Designing a minibinder against a Trichomonas ankyrin repeat protein

The target is a putative ankyrin repeat protein from Trichomonas vaginalis, possibly a single domain of it: MDHLEVVKYLIYCGCNKNEKTDVNNSVIHWATLKGNFDVVEYLVSIRANLNDKNNDGQTPLDLAKENQNENENYRKIVNLLFKAGAR

The starting design is a 93-residue minibinder: SKVPSKKAQVELLISMLGLIRLAYENFHSEEDKRLKQKLIMLAVELAFSEPSEVTEKMLRKIMSVVEKIEAKFGKQLKDAINRVKKRVKEMLN

Modelled complex:
């Protein structure tokens, strides 16, 4: 199952793009945590909130920076979020 | 004790997406929309989980929400509800 297609489908079905799970992660937190650049790019394009904090007080940008030495996808996400005005 | 297979996880997710679509089409009250939203966020969590992260607790939360939907829509959404319940039960066993 393609993560981007799942996320697009859920948005179509009325998912609030800023809604959070029990651990206070929004969809963009999950996509960032897992290094899914194309999902993060999509969520930025539909103006998801870039600065919500999860239960650990972390924004999506914080999560991306924490993982940026893991692989190139996280560094791409850092650059994307920074250019989009995330803090 | 056993890590669910990726196939089982994907099949559960697909069944949940089907129920979510029907909830989108048929849920109109704020209470019912809240149930839909709970199911959506569980589907998000499931979708981004590695198989080893799919816990019994997560599966029981999915079942709990589906049973609340069943209480109000069990006749109307019978097949979609039963598909989700079947997949959850298979993964719990």
């Amino acid at each position: 199952m393609d993560h981007l297609e799942v996320v697009k489908y859920l948005i179509y079905c009325g998912c609030n793009k800023n809604e959070k799970t029990d651990v206070n992660n929004s969809v963009i937190h999950w996509a960032t945590l897992k290094g899914n650049f194309d999902v993060v790019e999509y969520l930025v394009s539909i103006r998801a909130n870039l600065n919500d904090k999860n239960n650990d007080g972390q924004t999506p940008l914080d999560l991306a920076k924490e993982n940026q030495n893991e692989n190139e996808n996280y560094r791409k996400i850092v650059n994307l979020l920074f250019k989009a005005g995330a803090r | 004790s056993k890590v669910p297979s990726k196939k089982a996880q994907v099949e559960l997710l697909i069944s949940m997406l089907g129920l979510i679509r029907l909830a989108y089409e048929n849920f109109h009250s704020e209470e019912d929309k809240r149930l839909k939203q709970k199911l959506i966020m569980l589907a998000v969590e499931l979708a981004f989980s590695e198989p080893s992260e799919v816990t019994e607790k997560m599966l029981r939360k999915i079942m709990s929400v589906v049973e609340k939907i069943e209480a109000k829509f069990g006749k109307q959404l019978k097949d979609a509800i039963n598909r989700v319940k079947k997949r959850v039960k298979e993964m719990l066993n």

The site is largely helical. Binder helix 1 lies along target Met1, Tyr9, Leu10 and Cys13, while helix 2 covers the target loop around Glu19 and Thr21 and reaches target His3 and Trp30. Target Asp22 and Lys34 provide salt bridges. All structures and binding effects here are predicted by a model, not measured in experiments. Edits are always in the binder, and target residues are identified as such.

What does p.Leu17Lys do in helix 1? The variant ranks about the same and is set aside. Leucine rests against target Tyr9 and Leu10. Lysine keeps the tyrosine and forms a salt bridge with target Glu5, but loses the leucine, so a charge pair may be offsetting lost hydrophobic contact.

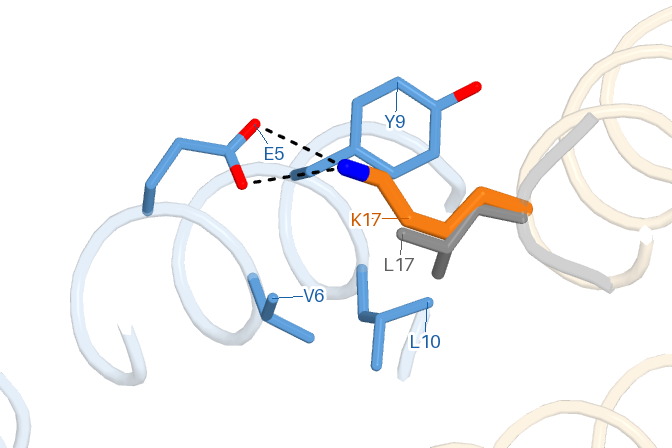
The p.Leu17Lys edit, with the old side chain gray, the new one orange, and target Glu5, Val6, Tyr9 and Leu10 blue. Each close-up shows one of several predicted models, with close polar atoms joined by dashes; the description keeps to bonds found in a majority of the models.

How about p.Tyr24Phe in helix 1, with p.Glu45Met and p.Phe48Leu in helix 2? Predicted affinity falls sharply. Positions 24 and 45 keep their partners, but where Phe48 spans target His3, Val7, Trp30, Ala31, Lys34 and Asn36, leucine reaches only the tryptophan and alanine. Losing the broad ring is a plausible cause, though no edit is isolated.

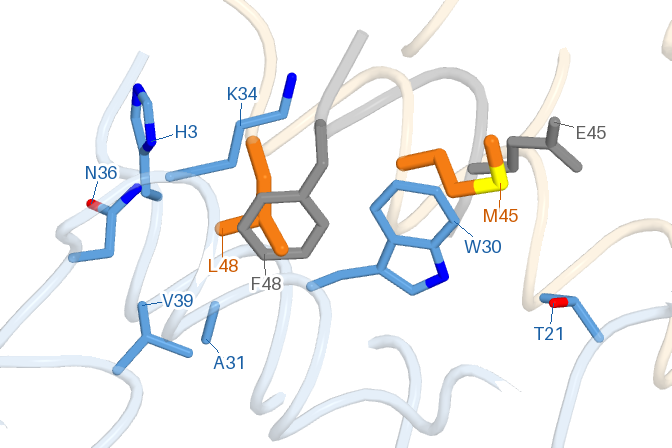
The p.Phe48Leu and p.Glu45Met edits near target His3, Thr21, Trp30 and Ala31.

What follows from p.Gln37Phe in helix 2 and p.Lys61Tyr in helix 3? This is expected to be a weaker binder. Phe37 stays against target Glu19 and adds target Thr21, but Tyr61 only grazes target Asp22, where lysine makes a salt bridge. The added aromatic contact may not repay that loss.

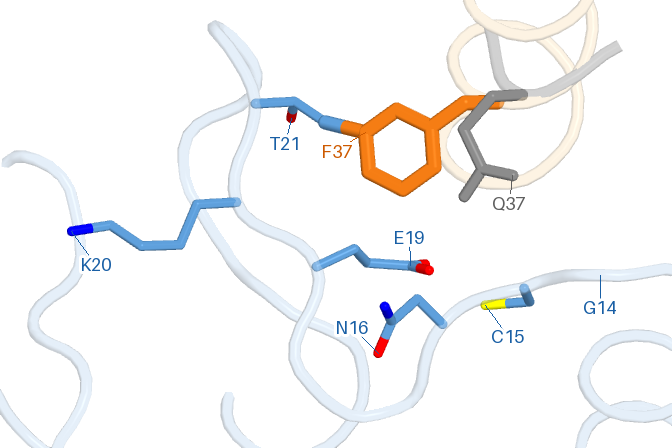
The p.Gln37Phe edit beside target Glu19, Lys20 and Thr21.

And if helix 2 takes p.Ile40Leu and p.Phe48Asn? The variant ranks far worse. It cannot be placed reliably on the target, so its contacts are unknown. Ile40 normally meets target Leu10 and Cys15, and reshaping it may matter, as may replacing the Phe48 ring with a small polar amide.

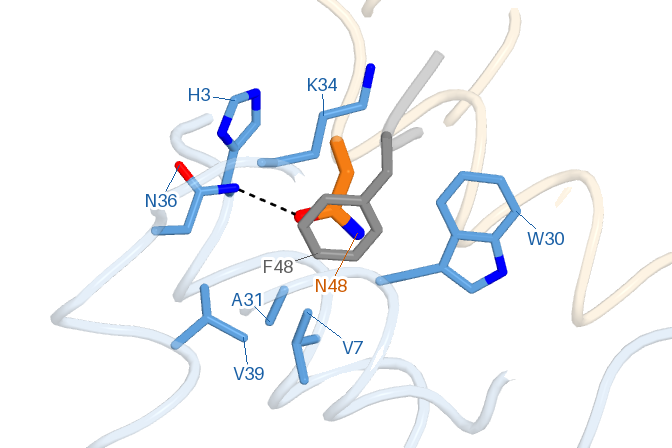
The p.Phe48Asn edit with target His3, Val7, Trp30 and Ala31.

What happens with p.Leu17Tyr and p.Tyr24Trp in helix 1? Predicted affinity falls steeply, and the binding arrangement becomes uncertain. The original residues lie against target Tyr9, Leu10 and Cys13, where bulkier side chains perhaps do not fit.

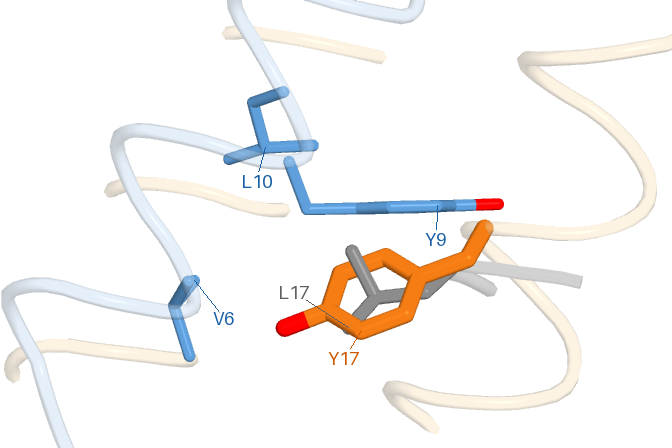
The p.Leu17Tyr edit with target Val6, Tyr9 and Leu10.

What comes of p.Glu45Asp, which shortens a helix 2 side chain by one carbon? Predicted affinity rises, and this becomes the best design so far. Glutamate simply leans on target Trp30, whereas aspartate hydrogen bonds to target Thr21, Trp30 and the backbone of target Asp22. Since the charge is unchanged, the gain probably comes from placing the carboxylate where donors can reach it.

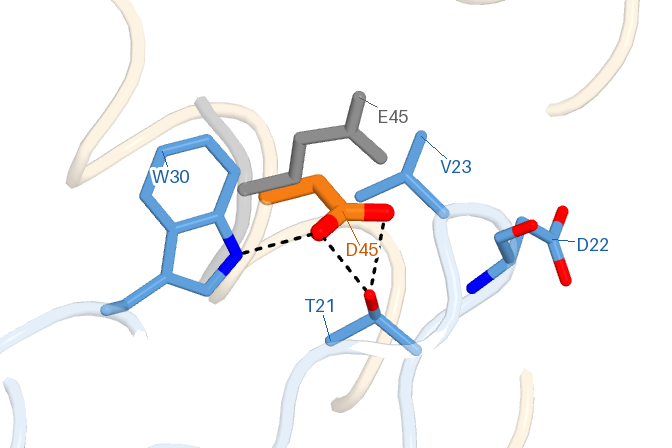
The p.Glu45Asp edit among target Thr21, Asp22, Val23 and Trp30.

How do p.Leu42Arg in helix 2 and p.Gln76Glu in helix 3 fare? The pair ranks far worse than the best design so far. Leu42 only brushes target Asp22, and Gln76 has no lasting partner on the target. The variant gives no trustworthy complex, so contacts cannot explain the drop.

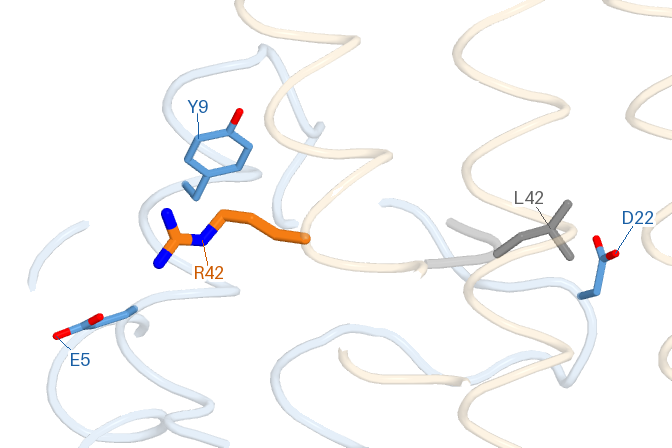
The p.Leu42Arg edit laid onto the earlier design's pose, with target Glu5, Tyr9 and Asp22.

What about p.Lys36Leu in helix 2, with p.Glu50Asp in the following loop? The variant is expected to be a stronger binder, and both edits are carried forward. Leu36 gives up a hydrogen bond to the backbone of target Cys13, while Asp50 preserves a salt bridge with target Lys34. Binder Tyr24 and Gln37 shift their contacts toward target Gly14. That adjustment may help, but neither edit can be credited alone.

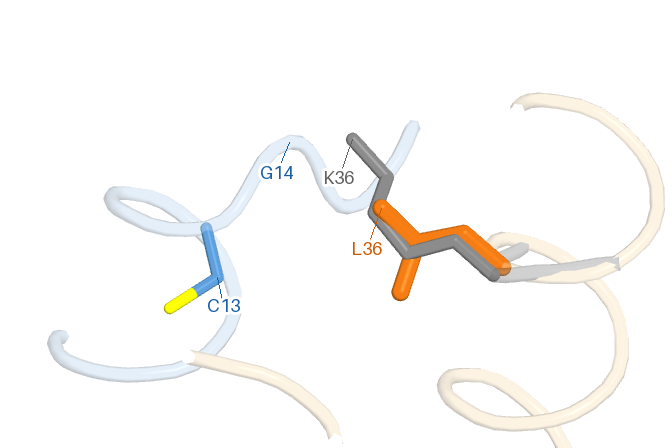
The p.Lys36Leu edit beside target Cys13 and Gly14.

Where do p.Gln9Val and p.Tyr24His in helix 1, plus p.Arg83Lys in helix 4, lead? Predicted affinity holds about level, and the edits are not kept. Positions 9 and 83 stay off the interface. His24 trades tyrosine's contact with target Gly14 for hydrogen bonds to the backbone of target Tyr12 and Cys13, apparently an even exchange.

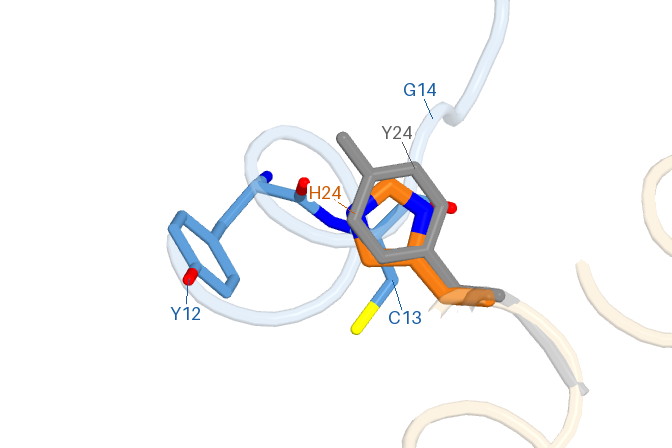
The p.Tyr24His edit with target Tyr12, Cys13 and Gly14.

What does p.Leu42Arg do alone? It ranks far worse, with no dependable placement on the target. In this background the arginine is enough to cause the drop, although leucine's faint contact with target Asp22 does not tell us why.

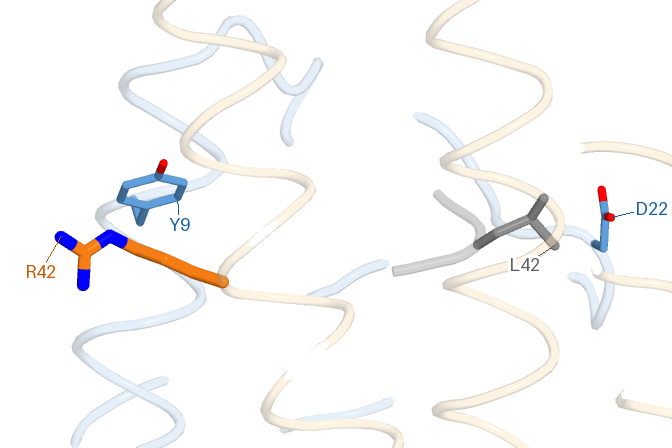
The p.Leu42Arg edit overlaid on the earlier design's pose, with target Tyr9 and Asp22.

What if p.Val10Leu and p.Tyr24Glu in helix 1 join the loop edit p.Asp50Ser? A much weaker binder is expected. Position 10 still only skims target Met1, Glu24 loses the ring's contact with target Gly14, and neutral Ser50 cannot keep the salt bridge to target Lys34. Either loss could contribute.

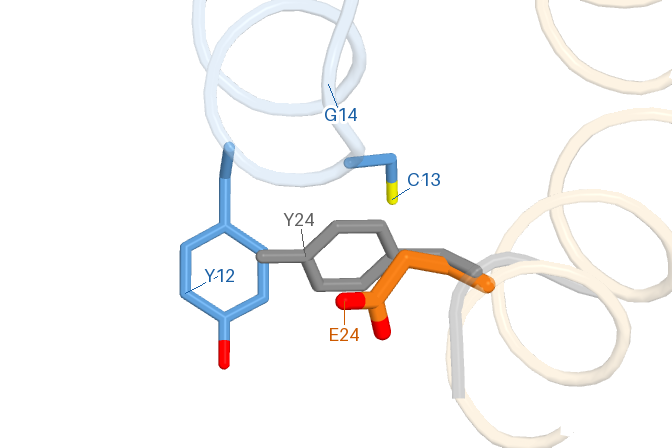
The p.Tyr24Glu edit near target Tyr12, Cys13 and Gly14.

How does the design respond to p.Val88Ile in helix 4? Its rank is essentially unchanged, so valine stays. Neither side chain steadily meets the target, and the extra methyl group seems tolerated.

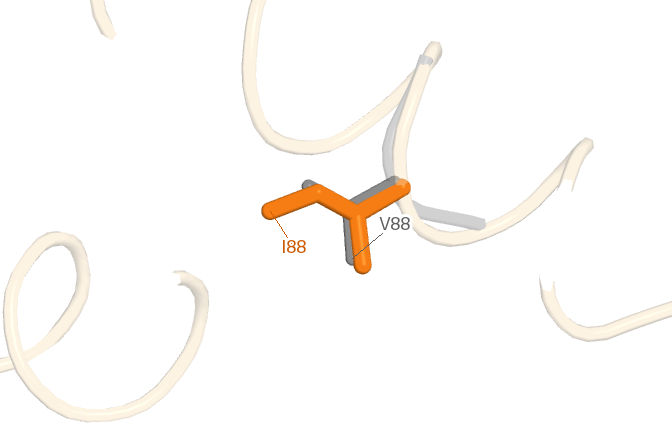
The p.Val88Ile edit, with no target residue close enough to draw.

And p.Ser52Glu, in the loop after helix 2? Predicted affinity stays about the same, and serine is retained. Nearby binder Asp50 and Glu53 pair with target Lys34, but the new acid, like the serine, finds no regular partner.

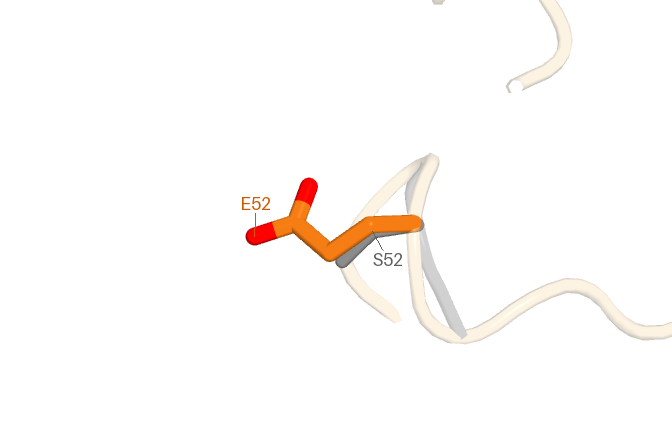
The p.Ser52Glu edit, with no target residue within drawing range.

What results from p.Leu13Asn and p.Leu17Met in helix 1, with p.Ala43Met in helix 2? The variant ranks far worse. Asn13 lets go of target Met1, and Met17 keeps target Tyr9 but loses target Val6 and Leu10. Met43 does settle against that leucine, but seemingly cannot make up for the thinner hydrophobic face of helix 1.

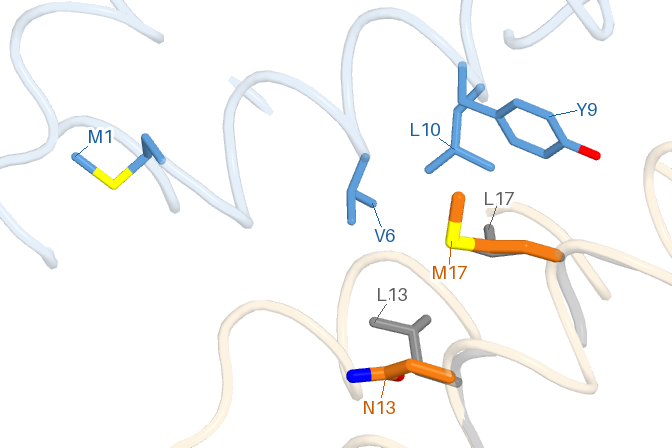
The p.Leu17Met and p.Leu13Asn edits with target Met1, Val6, Tyr9 and Leu10.

What happens when p.Leu42Arg comes with p.Lys78Pro and p.Glu90Lys in helix 4? Predicted affinity rises, and all three edits enter the best design so far. Arg42 forms a salt bridge with target Asp22, taking over from binder Lys61, although binder Asp45 now sits close to that same negative charge. Since arginine alone ranks far worse, one or both companion edits must matter. Neither steadily touches the target, so the contacts leave their role unexplained.

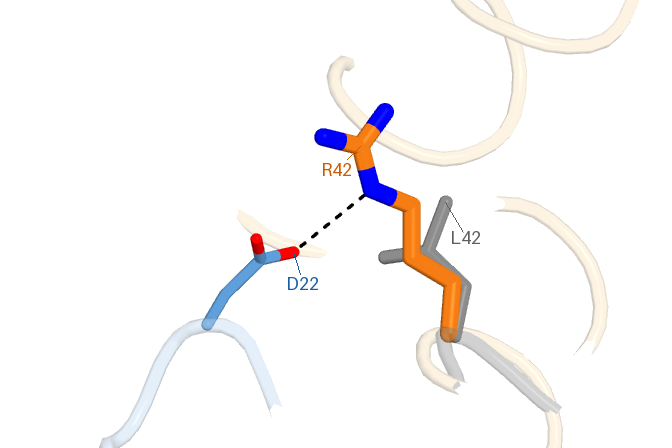
The p.Leu42Arg edit beside target Asp22.

What is the effect of p.Glu53Gln in the loop after helix 2? The variant ranks about level and is not adopted. Glutamine loses the salt bridge to target Lys34, perhaps at little cost because binder Asp50 also pairs with that lysine.

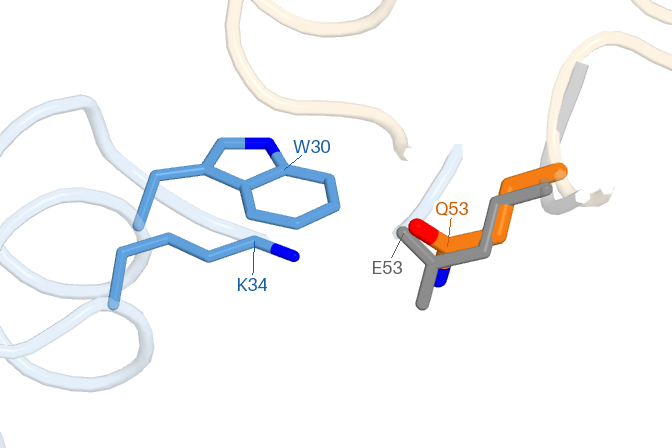
The p.Glu53Gln edit near target Trp30 and Lys34.

How do p.Val44Leu and p.Asp45Ala play out in helix 2? Predicted affinity falls a long way. Leu44 gains target Leu10 and Trp30 while leaving target Thr21, and Ala45 cannot make aspartate's hydrogen bonds to target Thr21 and Trp30. The earlier gain from aspartate suggests those bonds matter, though the larger leucine may share the blame.

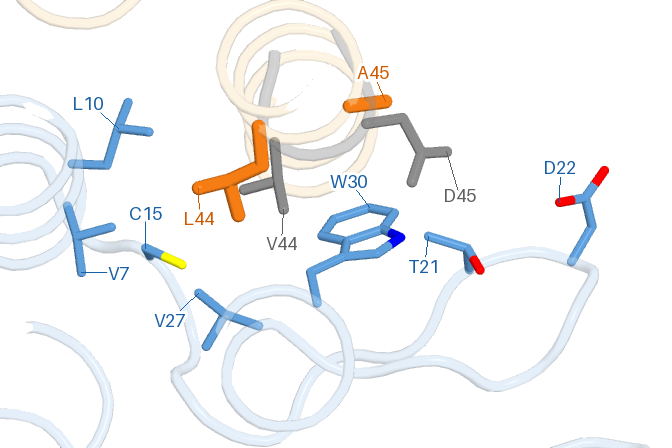
The p.Val44Leu and p.Asp45Ala edits among target Leu10, Thr21, Val27 and Trp30.

The overall best design ranks far better than the start and has a confidently predicted interface. It carries p.Lys36Leu, p.Leu42Arg, p.Glu45Asp, p.Glu50Asp, p.Lys78Pro and p.Glu90Lys: SKVPSKKAQVELLISMLGLIRLAYENFHSEEDKRLLQKLIMRAVDLAFSDPSEVTEKMLRKIMSVVEKIEAKFGKQLPDAINRVKKRVKKMLN

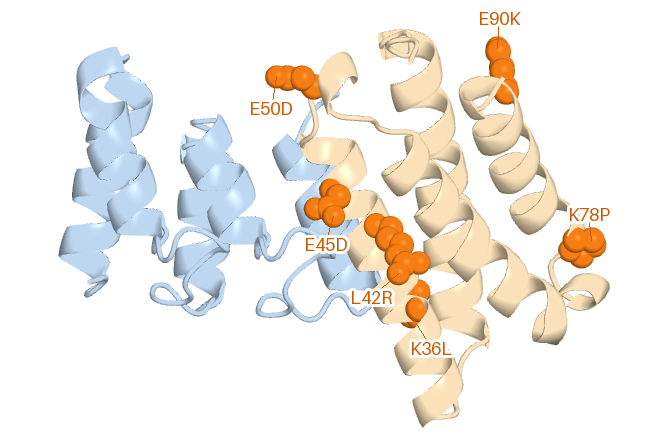
The final complex, with the target pale blue, the binder pale orange, and side chains that differ from the start as orange spheres.

What, then, does this target want? The predictions favor a hydrophobic face across two binder helices. Leu13, Leu17, Ile20 and Ile40 cover the target from Met1 to Cys15, Met41 and Val44 lie around target Thr21, and the broad ring of Phe48 spans target His3, Val7, Trp30 and Ala31. At binder position 24, either tyrosine or histidine appears to suit the surface around target Cys13.

Among polar contacts, the best supported is the short acid Asp45, hydrogen bonded to target Thr21 and Trp30. The predictions also favor keeping an acid at position 50 for target Lys34, while the charge at 53 seems dispensable. Arg42 opposite target Asp22 is favored only alongside the helix 4 edits. Although the evidence comes from combined edits, the predictions argue against shrinking Phe48, removing the acids at 45 or 50, thinning the hydrophobic face of helix 1, or putting bulkier rings at 17 and 24.